A phenylalanine, set on a strand between nearby lysines, marked the site on the protein component of ribonuclease P from an unclassified Spiroplasma. The binder was a 122-residue nanobody. All structures and outcomes described here were predicted by computation, and none was measured.

Target sequence: MKNSRIIKKNYEFEKIITKKNFLKNQSFVIYSIKNNENILKYGISVSKKNWKAWERNKIKRQVRSIIWEYIKTSENHSVDIIVMVRKEFEKKSFNENTNEFIKLVNKLRK

Starting nanobody: QVQLQESGGGLVQAGGSLRLSCAASGNTSNIISVGWYRQAPGKEREFVAGIFMDFLTYYADSVKGRFTISRDNAKNTVYLQMNSLKPEDTAVYYCAVDDPNREETTEDNYYWGQGTQVTVSS

The predicted pose of the binder on its target:
């Protein structure tokens, strides 16, 4: 099943990241660009420098779960985001990281 | 409270090479984005190359394969190695970093160096 909300291609990541607009806190850096599709699209980036492949896969699953909880409970945004995971993420619980994500993404509505 | 000092610019013949340096001082922890930008007379400032989250690198299409960005964390210095220089690379080159103390970053709250002139003669 294809998921139209997922950003996968490197050139799409590059386009968003090089716009220089991002939000950061302890757990995340979130780059964003507006879209015209009335949905939130997302990509996830986890450093190969900091984590082994199995760790990166675990982190990506957790972040996908956080993003979907946000999508389920929020009005549609017309935005593409790249969610980058910081080292501090591994030191926090799932609930703490969920709160960190929501705090950042809510600033995008302004 | 971040100070940036660019160096390494100058006059070079087409086909030549230069290496730019950007030394950072002050509060350099928690910097997410480090980039090189350039502005030719009468033109808008444009992105050249950047390091993002200490592991992602991107280059403008006009410089891919010719320019290389790198970072020496021990010296708090970012480099731009420019090879196969062309007259159209002539510009003032700036380094820029995000404000380490801000949660929200836009172009208006980056710290910028004062720039270093690169002139490529034919």
């Amino acid at each position: 099943m294809k998921n139209s909300r997922i950003i996968k291609k490197n050139y799409e990541f590059e386009k968003i990241i090089t716009k220089k607009n991002f939000l950061k806190n302890q757990s995340f850096v979130i780059y964003s660009i507006k879209n015209n599709e009335n949905i939130l699209k997302y990509g996830i980036s986890v450093s190969k420098k900091n984590w082994k492949a199995w760790e990166r896969n675990k982190i990506k699953r957790q972040v996908r779960s956080i993003i979907w909880e946000y999508i389920k409970t929020s009005e549609n945004h017309s935005v593409d985001i790249i969610v980058m995971v910081r080292k501090e993420f591994e030191k926090k619980s799932f609930n703490e990281n969920t709160n960190e994500f929501i705090k950042l993404v809510n600033k995008l509505r302004k | 409270q971040v100070q940036l000092q660019e160096s390494g610019g100058g006059l070079v013949q087409a086909g030549g090479s230069l290496r730019l340096s950007c030394a950072a001082s002050g509060n350099t922890s928690n910097i997410i984005s480090v980039g090189w930008y350039r502005q030719a007379p009468g033109k808008e400032r444009e992105f050249v190359a950047g390091i993002f989250m200490d592991f992602l690198t991107y280059y403008a299409d006009s410089v891919k394969g010719r320019f290389t960005i790198s970072r020496d964390n021990a010296k708090n210095t970012v480099y731009l190695q420019m090879n196969s220089l062309k007259p159209e690379d002539t510009a003032v080159y700036y380094c820029a970093v995000d404000d380490p103390n801000r949660e929200e970053t836009t172009e208006d709250n980056y710290y910028w160096g004062q720039g270093t002139q690169v002139t490529v003669s034919s």

Numbering ran sequentially along each chain, with no antibody scheme. At the start, binder Ile32, Ser33, Asp98 and Thr105 surrounded that phenylalanine, target Phe22. CDR3 paired its backbone with target Phe22 and Lys24 and offered acidic side chains to neighbouring lysines, while CDR2 covered target Ile17, Val29 and Met84. Each mutant was built on and compared with the best design so far, termed the reference. Edits always denote binder positions.

Once E104R was introduced, the predicted interaction weakened sharply. Glu104, in CDR3, had rested against target Leu23, and the mutant could not be placed with confidence. Reversing a charge beside a lysine-rich surface may have been unfavourable, although no contacts were available to show it.

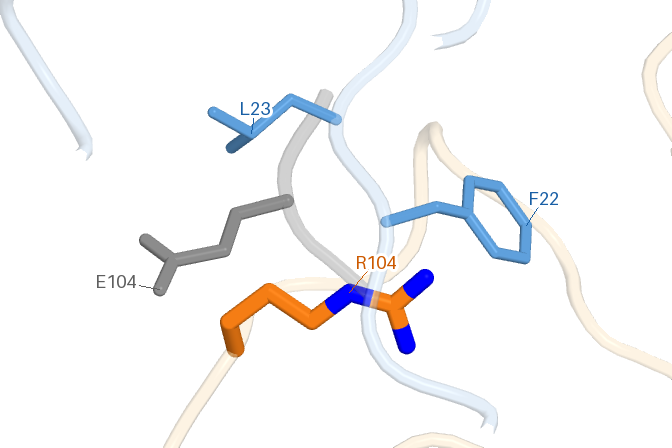
E104R overlaid on the earlier pose near target Phe22 and Leu23, with the old side chain gray, the new one orange and target residues blue. Here and below, any dashes link polar atoms that lie close in one sampled model; the description keeps to bonds found in a majority of the models.

The I32V, E104R, T105V, T106V mutant was predicted to bind better and became the reference. In CDR1, the smaller Val32 kept target Phe22 and Val29 but no longer reached Lys24. In CDR3, Arg104 still lay against target Leu23, Val105 preserved both backbone pairing and side-chain contact with Phe22, and Val106 remained peripheral. Binder Phe55 gained target Val46, while binder Glu103 lost its salt bridge to target Lys103. Valine suits extended backbones and aromatic neighbours, which may have helped, but no edit could be credited alone. Arg104 was evidently acceptable in this company.

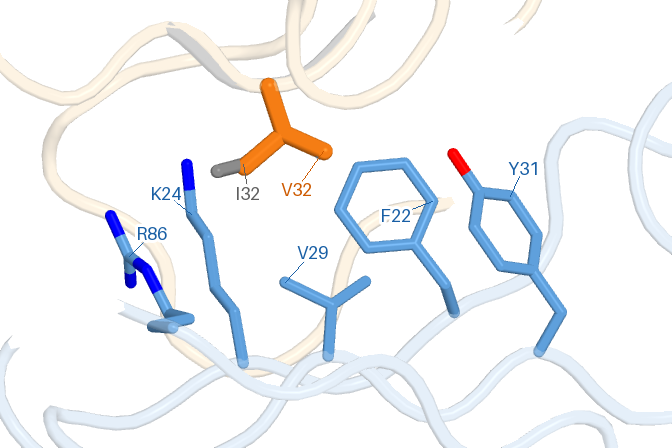
I32V with target Phe22, Lys24, Val29, Tyr31 and Arg86.

With V32I, E103V and R104G, the binder was a far weaker predicted hit than the reference, and its pose was uncertain. Glu103 had paired with the backbone of target Lys24, touched Leu104 and formed a salt bridge with Lys107. Valine could not supply that charge, and glycine removed the side chain facing target Leu23. Either loss might have mattered more than restoring Ile32.

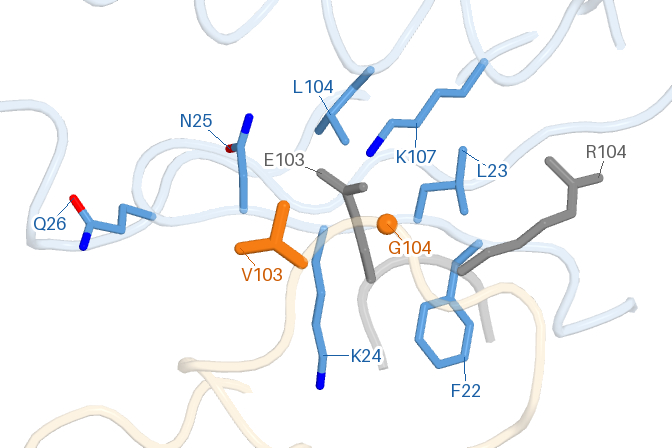
E103V and R104G near target Leu23, Lys24, Leu104 and Lys107.

Together, R102L, E103F and Y110R severely compromised predicted affinity, leaving no reliable pose. Within CDR3, Arg102 had only grazed target Lys24, whereas Tyr110 had leaned on Lys20. The edits removed the acid paired with target Lys107 and put a positive charge near Lys20, both plausible penalties.

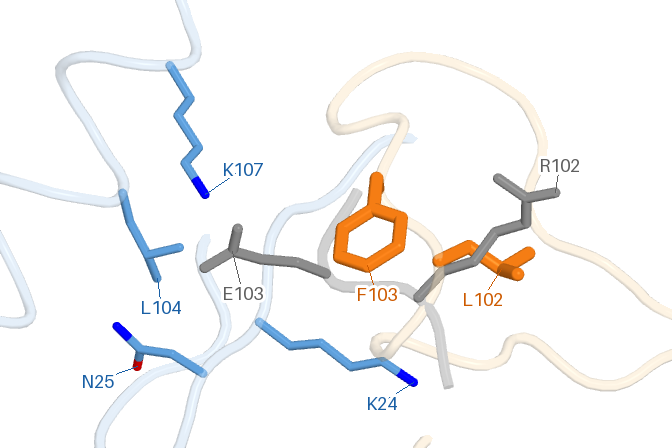
E103F and R102L overlaid on the earlier pose near target Lys24, Leu104 and Lys107.

The T57I mutant was modelled as binding much less tightly than the reference and had no dependable placement. Thr57, in CDR2, had made no persistent contact with the target, so the contacts did not explain the result.

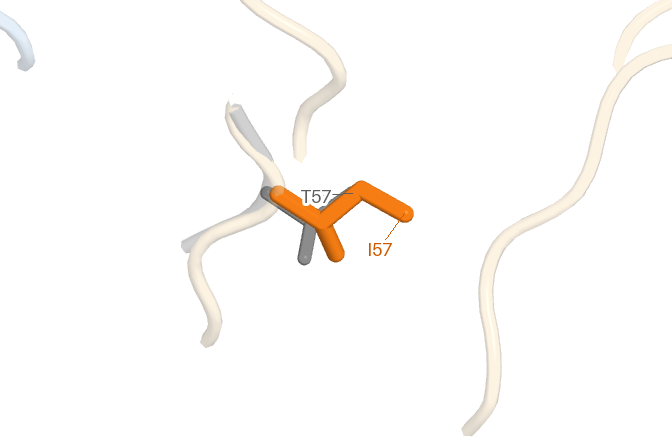
T57I overlaid on the earlier pose, with no target residue close enough to draw.

With D54E in place, the computed interaction weakened greatly and the pose became uncertain. Asp54, in CDR2, had formed a salt bridge with target Lys49. Glutamate retained the charge, so its extra length or different backbone preferences may have been the difficulty.

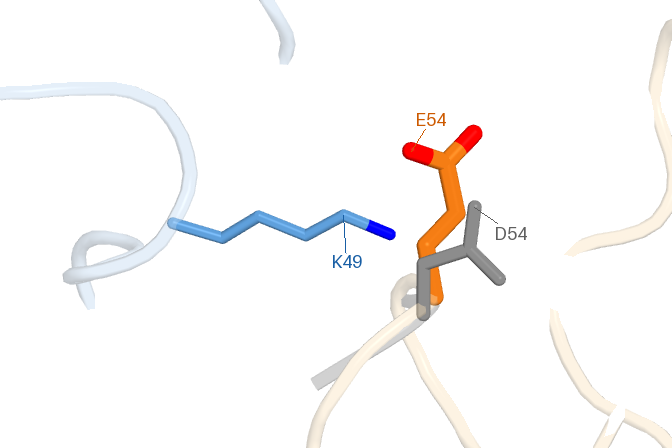
D54E overlaid on the earlier pose beside target Lys49.

The S33E, T57I, Y110L mutant bound better in the prediction and replaced the reference. Ser33, in CDR1, had merely brushed target Phe22 and Tyr31. Glu33 lay against Phe22 and Lys20, formed a salt bridge with Lys20 and hydrogen-bonded to Tyr31. Leu110 maintained contact with target Lys20, and Ile57 stayed clear of the target. Binder Lys64 gained a salt bridge to target Glu14, while binder Asn30 lost its backbone hydrogen bond to Lys24 and Tyr37 its packing against Lys20. A longer, acidic side chain at position 33 offered the most apparent explanation, although it was not tested alone.

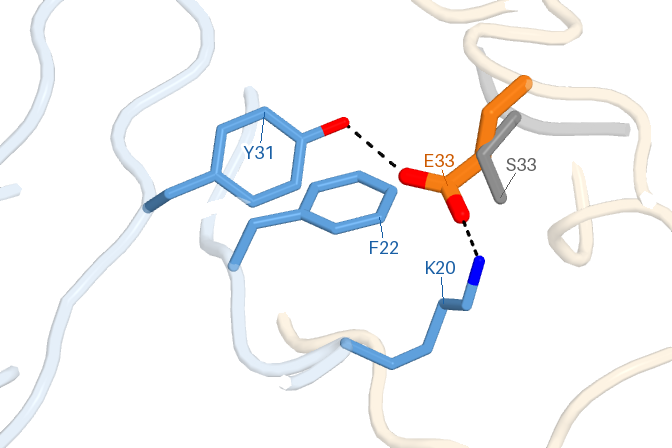
S33E with target Lys20, Phe22 and Tyr31.

The binder carrying Y58H was a weaker predicted hit than the reference. Tyr58, in CDR2, had spanned Glu14, Ile17 and Thr18 on a target helix. The smaller, more polar histidine lost Ile17, suggesting that the larger ring was needed to cover this hydrophobic residue. Binder Phe47, Leu56 and Lys64 also lost their respective contacts with target Thr18, Met84 and Glu14.

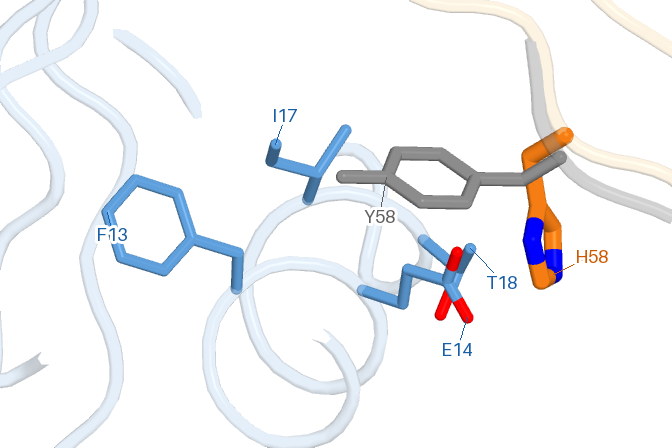
Y58H with target Phe13, Glu14, Ile17 and Thr18.

Combining L56Y, E103A and L110I cut predicted affinity heavily, and no trustworthy pose emerged. Tyrosine added bulk where CDR2 Leu56 had met target Met84, and isoleucine changed the branching beside target Lys20. Alanine again removed the acid facing target Lys107, a recurring suspect that these edits did not isolate.

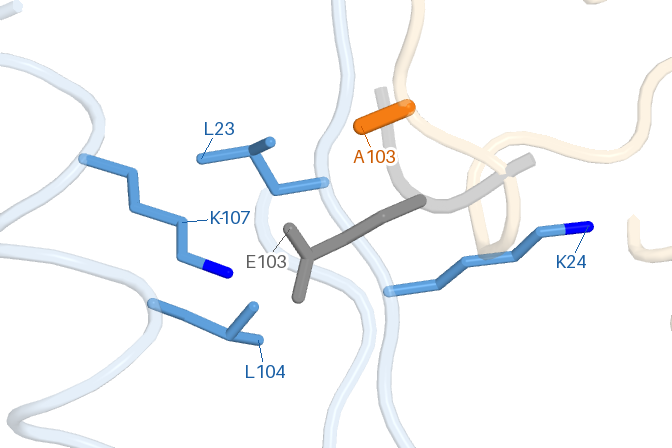
E103A overlaid on the earlier pose near target Lys24, Leu104 and Lys107.

The D99E mutant was expected to bind far less tightly, and its position on the target was unresolved. Asp99, in CDR3, had hydrogen-bonded to target Lys24 through its backbone, which glutamate could also do. The shorter side chain may therefore have supported the shape of the loop.

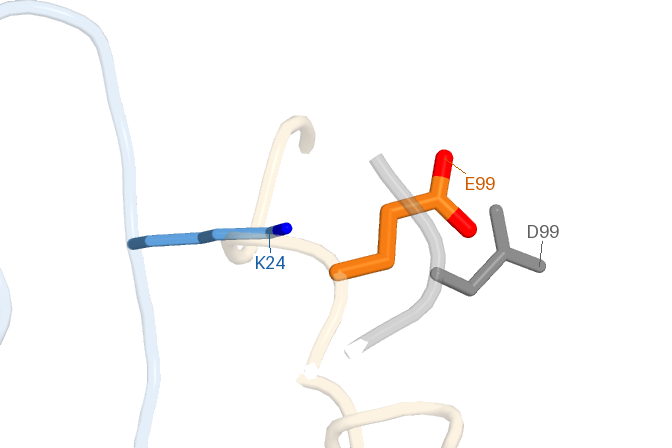
D99E overlaid on the earlier pose beside target Lys24.

Once R102A was introduced, the predicted interaction strengthened, and this mutant became the reference. Like arginine, alanine only skimmed target Lys24, while binder Asn30 gained a backbone hydrogen bond to target Arg86. Removing a positive charge near a lysine may have eased repulsion without sacrificing any substantial contact.

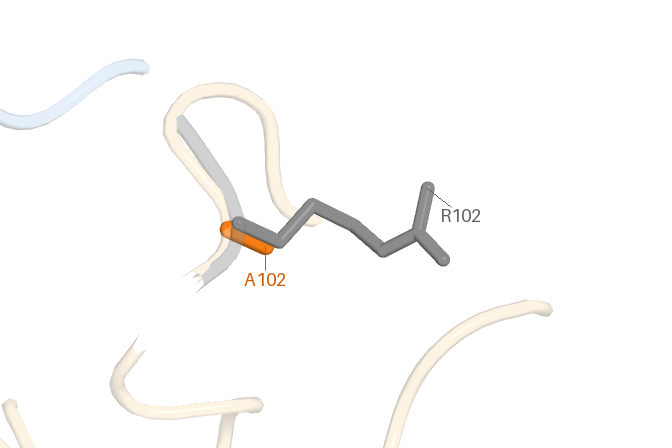
R102A, with no target residue close enough to draw.

The M53W, Y58V, E107D, L110Q mutant was predicted to bind much worse and lacked a credible pose. Met53, in CDR2, had nestled among target Val29, Met84 and Arg86, where a rigid tryptophan might not fit. Valine removed the ring covering target Ile17, and the two CDR3 edits altered side chains near target Lys20. Their contributions could not be separated.

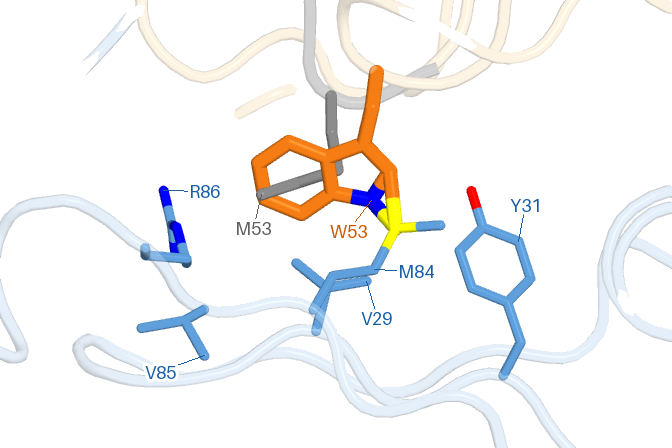
M53W with target Val29, Tyr31, Met84 and Arg86.

With N30K, E33S, F55M and P100Y, the binder was a much weaker computed hit, with no settled placement. Lys30 brought a positive charge near target Arg86, and serine gave up the acid that had engaged target Lys20 and Tyr31. The mutant also lost the CDR2 ring against target Ser47 and a proline that may have stiffened CDR3 near Lys24. Any of these could have contributed.

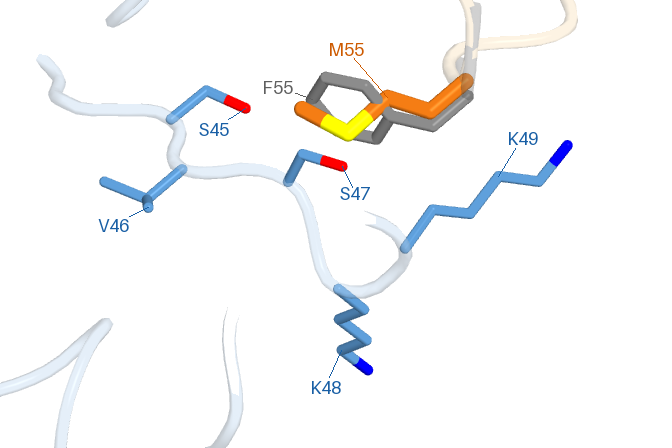
F55M overlaid on the earlier pose near target Ser45, Val46, Ser47 and Lys49.

The F55I edit reduced predicted affinity. Isoleucine still touched target Ser47, but the backbone hydrogen bond from binder Asn30 to target Arg86 disappeared. A flat ring may have suited this stretch better than a branched side chain, although the contacts said little about why.

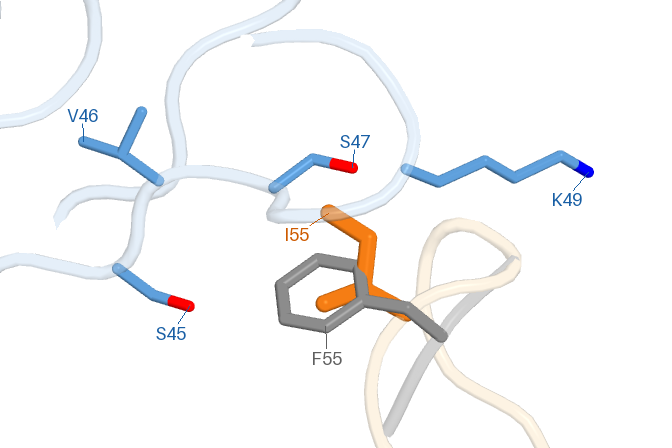
F55I with target Ser45, Val46, Ser47 and Lys49.

The F52D, R104L, L110N mutant was modelled as binding far less tightly and could not be reliably positioned. Phe52, in CDR2, had covered target Ile17 and Thr18, a poor setting for a short, charged aspartate. Leucine could not reproduce the hydrogen bond that Arg104 now made to the backbone of target Lys107, and asparagine offered less nonpolar surface to target Lys20.

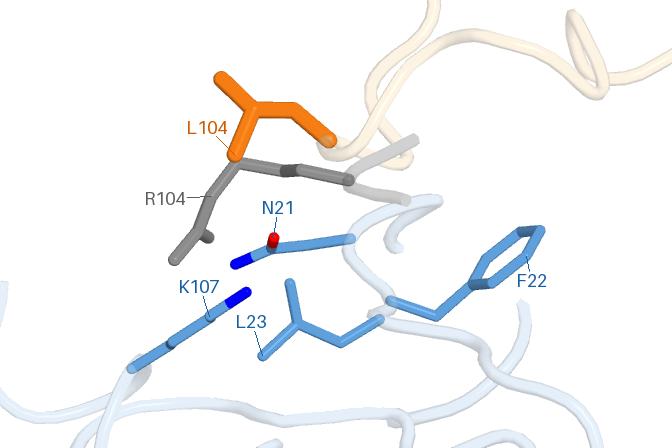
R104L overlaid on the earlier pose near target Phe22, Leu23 and Lys107.

After N30Y, F52N, L56G and R104F were introduced, the predicted interaction weakened markedly. Tyr30 lost the hydrogen bond to target Arg86 and only grazed Lys24. Asn52 exchanged contact with target Ile17 and Thr18 for a hydrogen bond to Tyr31, Gly56 left Met84, and Phe104 kept Leu23 without bonding to Lys107. Binder Phe55 gained target Ser45 and Met84, but binder Met53 lost Val29 and Met84, and Glu33 lost Phe22. The new contacts apparently did not compensate for the disrupted hydrophobic cover.

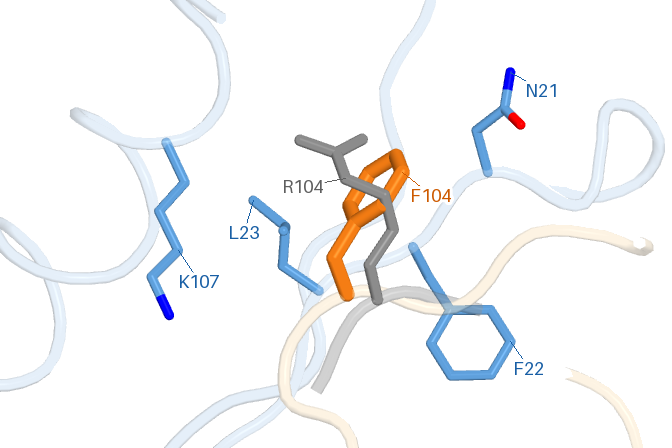
R104F with target Asn21, Phe22, Leu23 and Lys107.

The L110M mutant bound worse in the model and was set aside. Leucine had rested on target Lys20, whereas methionine scarcely met it, and binder Asn30 lost its bond to target Arg86. The more flexible side chain may have settled less well against the nonpolar stem of the lysine.

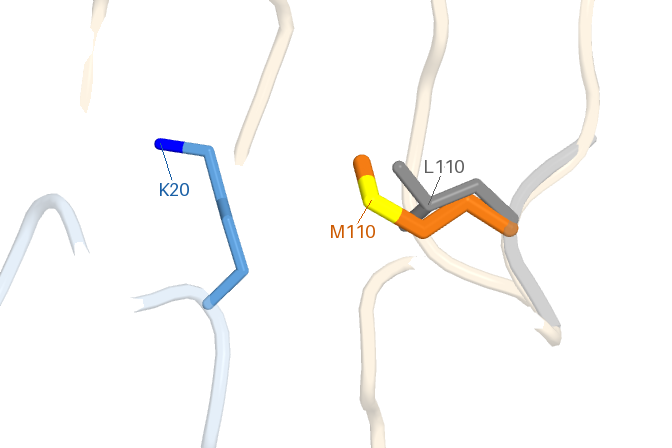
L110M beside target Lys20.

The binder with D98P was a far weaker predicted hit than the reference. Proline preserved this CDR3 position's contact with target Phe22 but removed its salt bridge to Lys24. Binder Pro100 and Ala102 gained backbone hydrogen bonds to Lys24, while Asn30 lost target Arg86 and Leu56 lost Met84. The missing charge, proline's constraint on the loop, or both probably accounted for the decline.

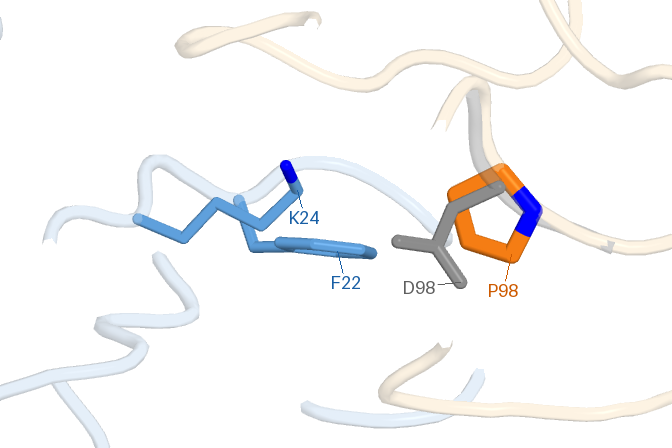
D98P with target Phe22 and Lys24.

Together, F55V, Y59V and L110Q greatly lowered predicted affinity and left the pose undetermined. Tyr59, in CDR2, had been only marginally in contact with target Glu14. The other edits replaced the ring at target Ser47 and the leucine at Lys20, both positions where single edits had already fared worse.

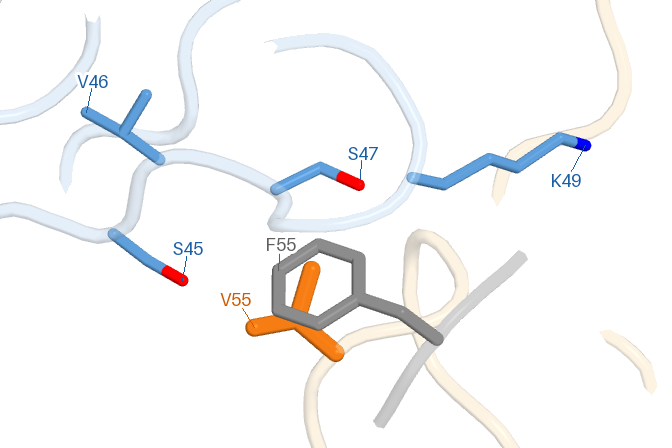
F55V overlaid on the earlier pose near target Ser45, Val46, Ser47 and Lys49.

The best design overall was the reference established by R102A, which also carried I32V, S33E, T57I, E104R, T105V, T106V and Y110L. It was predicted to bind far better than the starting nanobody, although its modelled interface was only moderately confident.

Final nanobody: QVQLQESGGGLVQAGGSLRLSCAASGNTSNIVEVGWYRQAPGKEREFVAGIFMDFLIYYADSVKGRFTISRDNAKNTVYLQMNSLKPEDTAVYYCAVDDPNAERVVEDNLYWGQGTQVTVSS

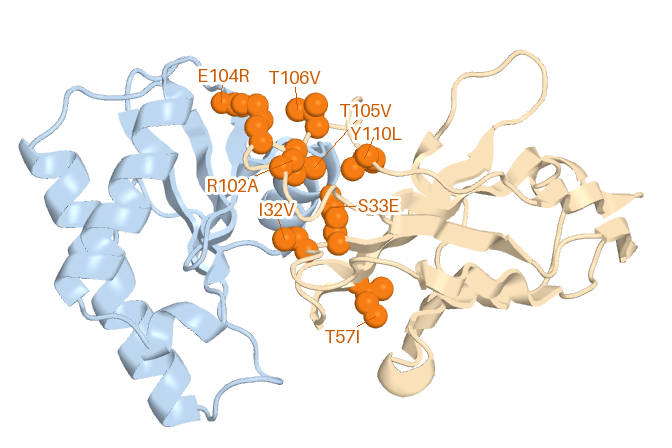
The final complex, with the target pale blue, the binder pale orange and side chains that differ from the start shown as orange spheres.

For this target, the predictions favoured close contact around Phe22, bordered by acids that met its lysines. Binder Val32 and Val105 flanked the ring, and positions 103 and 105 paired backbones with the target strand. Glu33, Asp98 and Glu103 faced target Lys20, Lys24 and Lys107, respectively, although only Asp98 was tested by a single edit. Leucine was preferred to methionine at binder position 110, and alanine to arginine at 102. CDR2 supplied hydrophobic cover, with aromatic Phe52 and Tyr58 over target Ile17, Met53 and Leu56 at Met84, and Phe55 at Ser47.

The predictions disfavoured shrinking those rings, removing the lysine-facing acids, placing proline at position 98, and lengthening Asp54 or Asp99 to glutamate. Context also mattered: E104R and T57I each scored very poorly alone, yet both were carried forward in combinations predicted to bind better.